Interviewer: A tryptophan sits among small side chains on a helix of our target, a HicB family protein from Methylobacterium, with arginines nearby.

The target sequence is: MRVRDYHVEVDRAPPEEGGYLIATVPDLPGCTSDGDDWASVEANVADAIDTWIAAARRLGRPVPPPAAIVEKRA

The starting 75-residue minibinder is: SIEEEVKRLFRFLAKLVTDVKAGKAKESNKEIAALLNKIMAYIEGLIEKYSGDQAAVETNKIILEVLKMTLELVQ

Backbone model:
Amino acid sequence: MRVRDYHVEVDRAPPEEGGYLIATVPDLPGCTSDGDDWASVEANVADAIDTWIAAARRLGRPVPPPAAIVEKRA
Amino acid sequence: SIEEEVKRLFRFLAKLVTDVKAGKAKESNKEIAALLNKIMAYIEGLIEKYSGDQAAVETNKIILEVLKMTLELVQ
């Protein structure tokens, strides 16, 4: 999945935890969201990315760019 | 785990910020402010406890800034 130009990894929580989808943004440490279906998690992660970026800017930190071009697997 | 709780907090906060900006938050501004202050104290404690883990400190500082942003919206 790709949202706001960022690569988003989507995993499913264990069944004992409800089996919901969890989205993680590797280039934005700590940026995660969840949802019951793909559309929900996509919308929620977009909001999460926007929030993370706003916070980083307020701290005066650079916003890590999306790693869209290089997908090298060493 | 602490990492999982922090991730759940961020997911909760990102959704809360969106709801507050849209005027869709169920809680009153006073109730939201009280909750945010409690979460801020918890996160500040994690930054101190895990101060040797720079990645954790950086992530937790982002979460603190989200809390401050949200608090400003409800004040």

How do they meet?

Designer: Binder F10, on helix 1, and I62, on helix 3, both lie against that tryptophan, target W52. All structures and binding effects here are computed, not measured.

Interviewer: What does E to Y at binder position 58, on helix 3, do?

Designer: Predicted affinity is about unchanged. Tyrosine keeps the backbone hydrogen bond to target R61 and adds packing on P29, W52 and R61, without evident benefit. The start remains the incumbent, the design each mutant is built on and compared with.

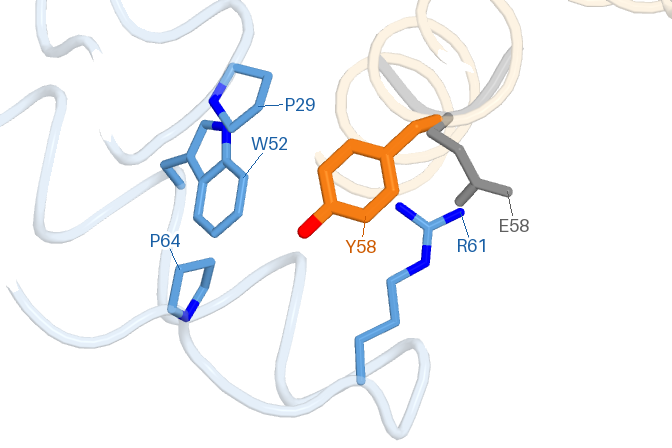
E to Y at position 58, with the old side chain gray, the new one orange, and target P29, W52, R61 and P64 blue. In every panel, a dashed line is a polar contact in that particular model; the discussion ignores those that don't recur across predictions.

Interviewer: And R to Y at position 11, T to H at 18 and I to Y at 62?

Designer: Together they are predicted to impair binding severely. The original residues touch target D34, D47 and the W52 patch respectively, but the mutant cannot be placed reliably. A lost salt bridge at 11 or crowding at 62 could contribute, though neither is isolated.

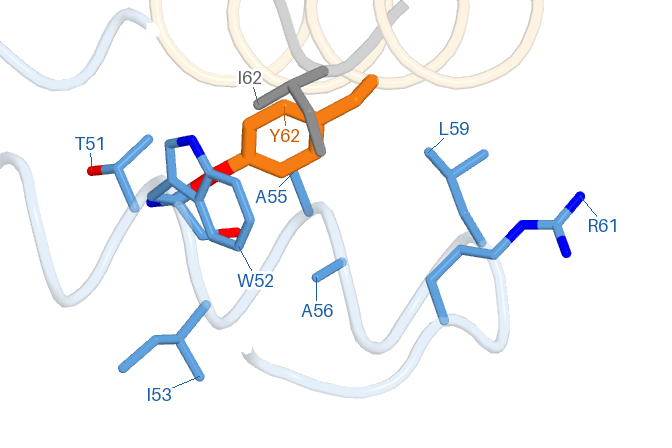
I to Y at position 62, with target W52, A55, A56 and L59.

Interviewer: What about F to L at position 10, T to I at 18 and E to D at 65?

Designer: Predicted affinity decreases sharply. In the incumbent, F10 meets target C31, A48 and W52, T18 meets D47, and E65 pairs with R58. The mutant has no dependable pose to show which change matters.

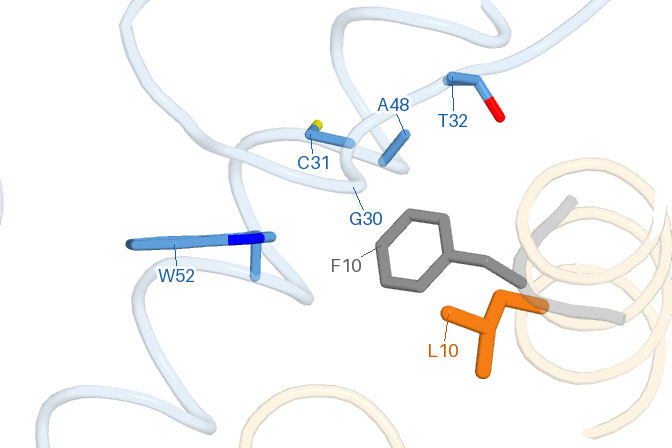
F to L at position 10, overlaid on the earlier pose, with target C31, A48 and W52.

Interviewer: K to G at position 68, on helix 3?

Designer: This is expected to reduce affinity. Lysine only grazes target R58 and glycine makes no lasting contact, so the likelier cost is glycine's tendency to destabilize a helix.

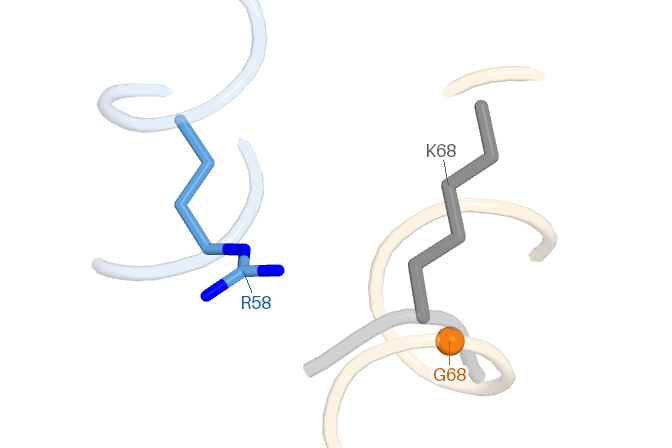
K to G at position 68, with target R58.

Interviewer: How about K to R at position 21, Y to K at 42 and G to S at 45?

Designer: Predicted binding holds level. Unlike lysine, binder R21 forms a salt bridge with target D47 and a hydrogen bond to T51. Positions 42 and 45, on helix 2, stay out of contact. Binder T18 gains target N44, but K7 and F10 lose some packing, perhaps offsetting the gains.

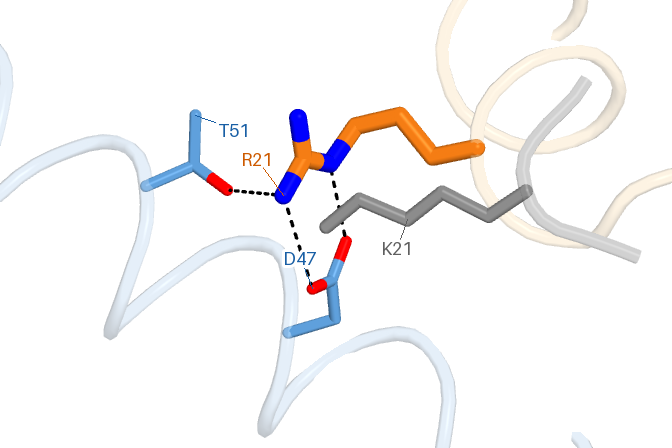
K to R at position 21, the old binder overlaid on the new pose, with target D47 and T51.

Interviewer: F to L at position 10, with A to L at 14 and K to A at 68?

Designer: That mutant is predicted to diminish binding. L10 touches only target G30, giving up phenylalanine's contacts, W52 included. L14 adds T51 to its A48 contact, A68 no longer brushes R58, and binder K7 leaves T32. Losing the aromatic ring is a plausible cause, but is not isolated.

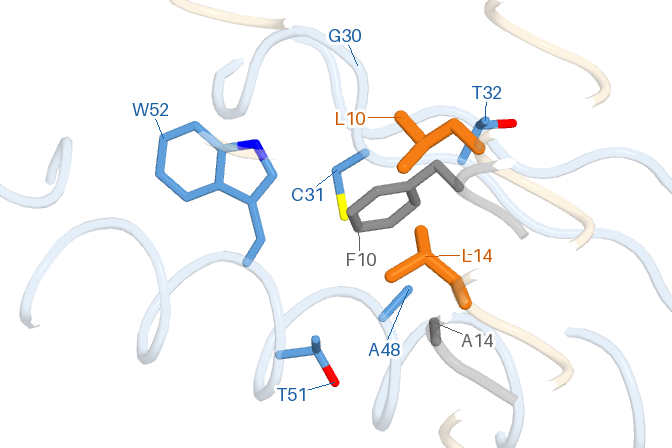
F to L at position 10 and A to L at 14, with target G30, A48, T51 and W52.

Interviewer: What happens with K to E at binder position 61, on helix 3?

Designer: Little changes in predicted affinity. A like-charge encounter with target R61 becomes a salt bridge, and binder I62 also reaches that arginine, while T18 loses target D47. Better charge pairing here seems insufficient alone.

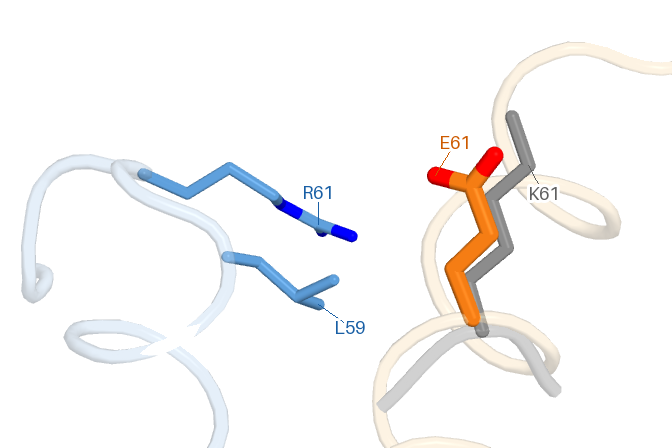
K to E at position 61, with target L59 and R61.

Interviewer: E to D at binder position 58?

Designer: Modelled binding is much the same. Aspartate rests against target R61 and retains the backbone hydrogen bond, which need not depend on side-chain length.

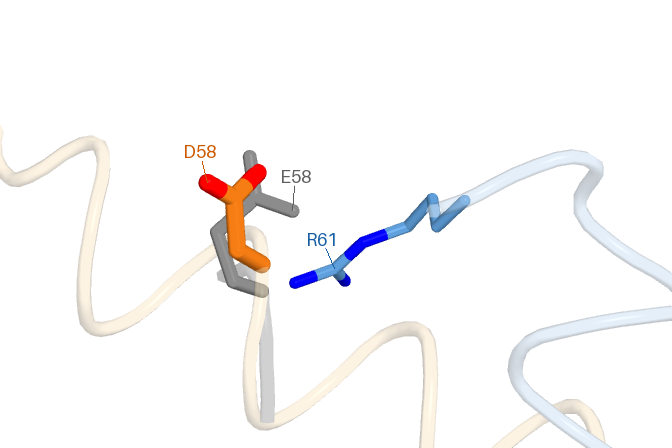
E to D at position 58, with target R61.

Interviewer: And V to Y at position 66, on helix 3?

Designer: It is predicted to impair binding. Either residue contacts target T51, but binder A14, T18 and I62 lose target A48, D47 and A56 respectively, although F10 gains G30. The bulky ring may shift how the helices sit.

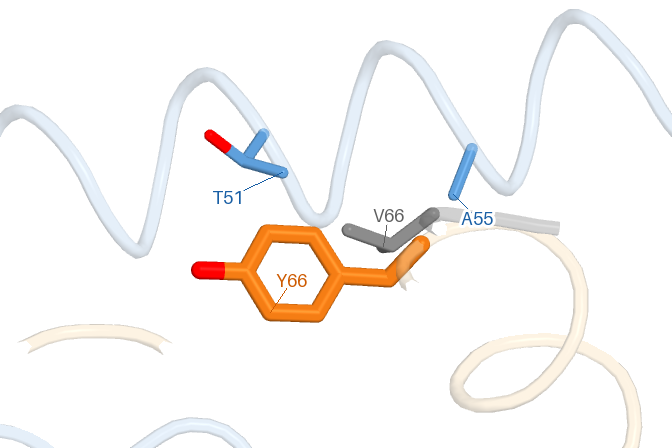
V to Y at position 66, with target T51 and A55.

Interviewer: What of V to N at position 17, I to M at 62 and E to Q at 65?

Designer: Expected affinity stays comparable. N17 skims target T51 as valine does. Flexible M62 keeps the hydrophobic patch and adds R61, while Q65 still lies along A55, R58 and L59 without the salt bridge. Binder F10 and A14 lose target A48.

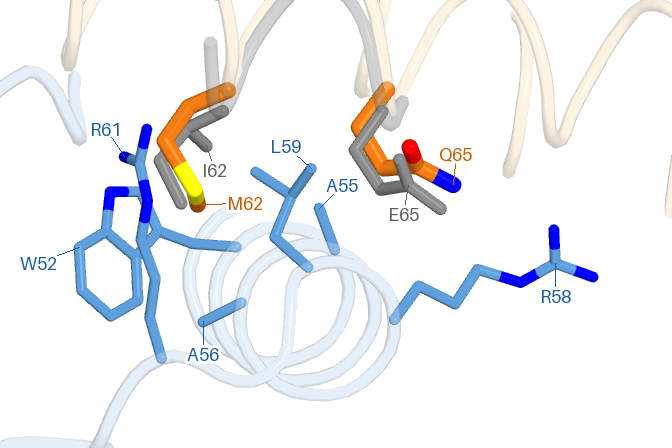
I to M at position 62 and E to Q at 65, with target W52, A55, R58 and L59.

Interviewer: E to D at position 65 alone?

Designer: Predicted affinity decreases steeply. Glutamate's packing and salt bridge give way to an uncertain pose. Aspartate keeps the charge, whereas the tolerated glutamine keeps the length, suggesting that reach matters more. This mutation could also account for the earlier triple mutant containing it.

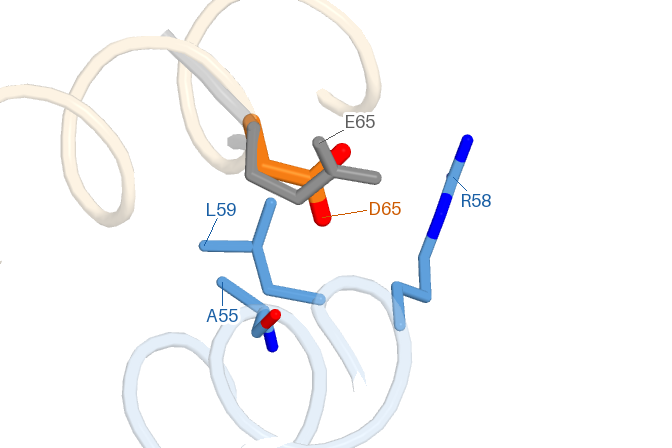
E to D at position 65, with target A55, R58 and L59.

Interviewer: K to D at binder position 61?

Designer: No real shift in binding is predicted. Aspartate removes the like charge beside target R61, but only brushes that residue and L59.

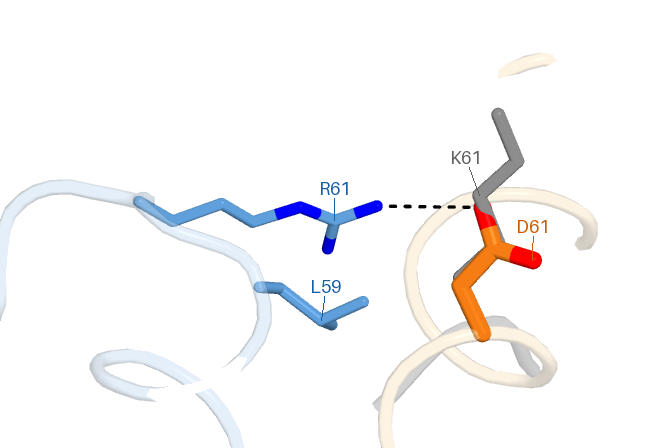
K to D at position 61, with target L59 and R61.

Interviewer: How does E to Y at position 65 fare?

Designer: It is expected to reduce affinity greatly. No reliable arrangement emerges, so I can only infer that a rigid ring fits poorly where slender glutamate runs along target A55, R58 and L59.

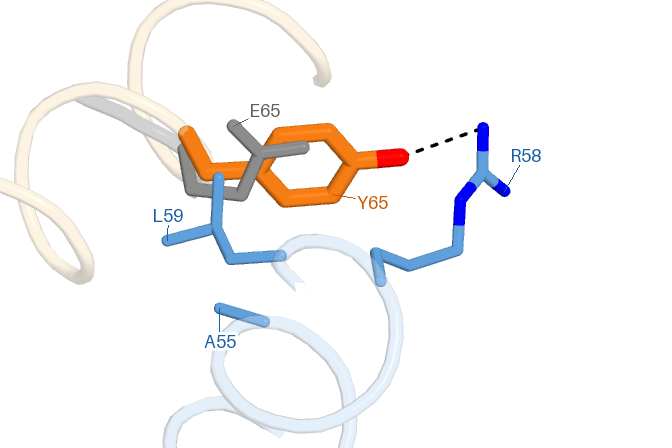
E to Y at position 65, with target A55, R58 and L59.

Interviewer: V to Q at position 6, on helix 1?

Designer: This mutation is predicted to improve binding, and the mutant becomes the incumbent. Neither residue steadily touches the target, and binder A14 and T18 lose target A48 and D47, so the contacts do not explain the gain.

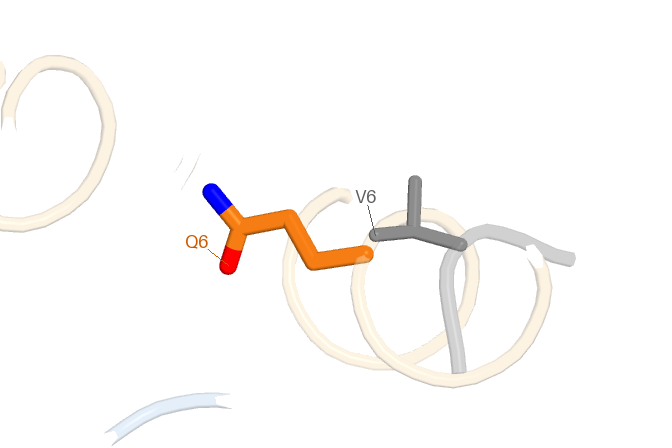
V to Q at position 6, with no target residue near enough to draw.

Interviewer: M to I at position 69, on helix 3?

Designer: Predicted affinity roughly matches the Q6 incumbent's. Both hydrophobic side chains cover target A54, A55 and R58, and methionine stays.

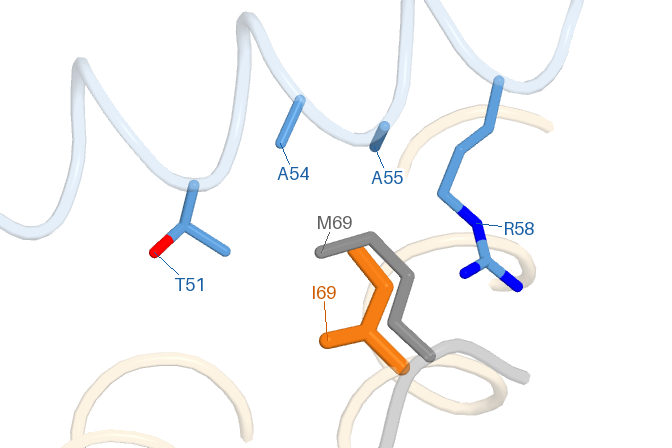
M to I at position 69, with target A54, A55 and R58.

Interviewer: Further along, E to W at position 72?

Designer: The predicted effect on binding is negligible. The salt bridge to target R58 disappears and tryptophan finds no stable partner, suggesting that this bridge contributes little.

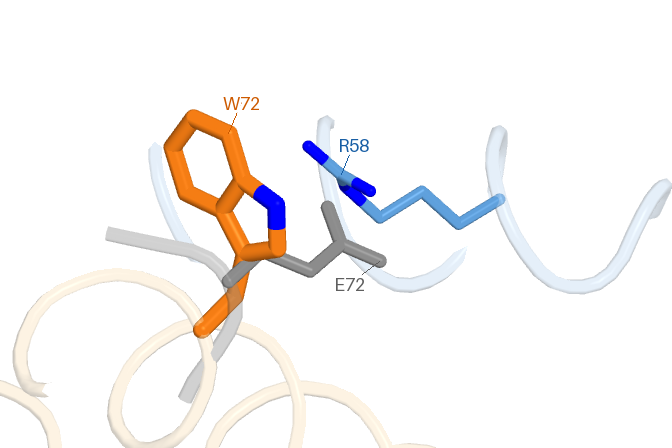
E to W at position 72, with target R58.

Interviewer: And V to Y at position 17, on helix 1?

Designer: Predicted affinity increases, and Y17 joins Q6 in the incumbent. Valine scarcely reaches target T51, whereas tyrosine lies against it, as binder A14 now does too. The larger side chain probably fills a gap.

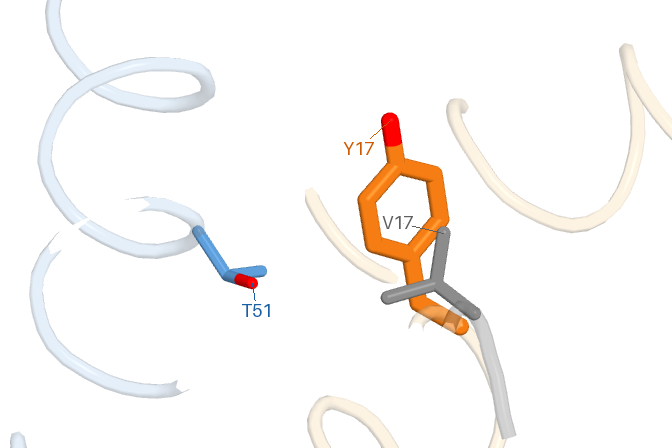
V to Y at position 17, with target T51.

Interviewer: What about R to K at position 11, A to R at 22 and K to E at 61?

Designer: The combination is predicted to boost binding, and all three are carried forward. K11 keeps the salt bridge to target D34 but loses T32. R22 pairs with target D47, which alanine does not reach. Binder E61 bridges to target R61, where lysine only grazed L59, while binder E58 loses its own bridge to that arginine. Complementary charges plausibly help, but no single mutation can take the credit, and E61 alone is neutral on the starting design.

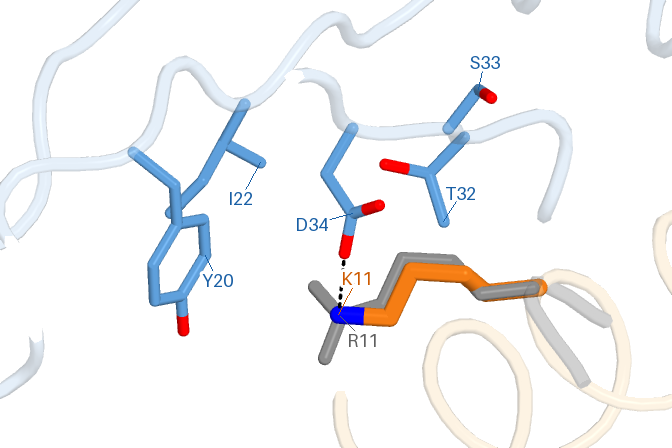
R to K at position 11, with target T32, S33 and D34.

Interviewer: E to D at binder position 58, in this background?

Designer: Predicted binding is again essentially unaltered. Both residues touch target R61 and make the backbone hydrogen bond, so glutamate stays.

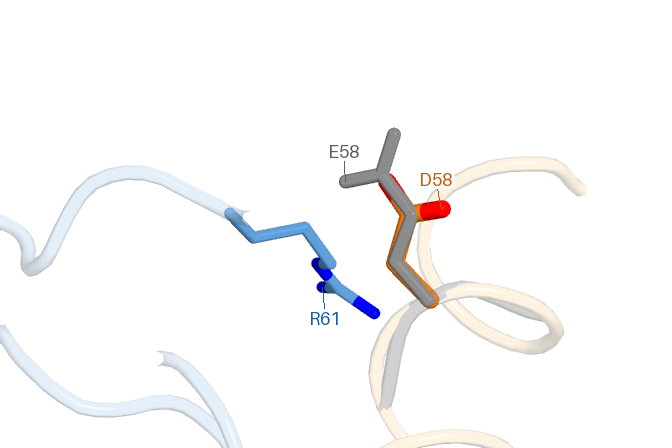
E to D at position 58, beside target R61.

Interviewer: Which design is best overall?

Designer: The one carrying Q6, K11, Y17, R22 and E61. It is predicted to bind far better than the start, with a confidently modelled interface.

Its sequence is: SIEEEQKRLFKFLAKLYTDVKRGKAKESNKEIAALLNKIMAYIEGLIEKYSGDQAAVETNEIILEVLKMTLELVQ

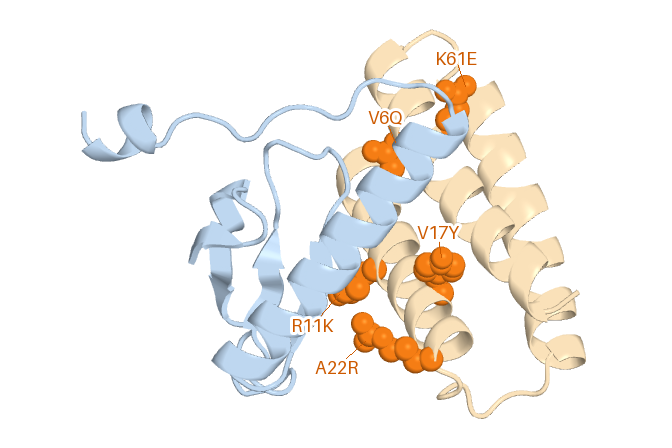
The final complex, with the target pale blue, the binder pale orange and side chains differing from the start as orange spheres.

Interviewer: So what does this target want from a binder?

Designer: The predictions favor a hydrophobic center: binder F10 and an aliphatic residue at 62 against target W52, methionine or isoleucine at 69 over A54 and A55, and tyrosine at 17 with compact valine at 66 against T51. Position 65 appears to need a side chain of glutamate's length and shape.

Around that center, they favor positive residues at 11 and 22 facing target D34 and D47, combined with glutamate at 61 facing target R61. Glutamine is preferred at 6 for unclear reasons, while binder positions 58 and 72 tolerate the changes tried. They disfavor aspartate or tyrosine at 65, tyrosine at 66 and glycine at 68. Leucine at 10 and tyrosine at 62 are also suspect, though seen only alongside other mutations.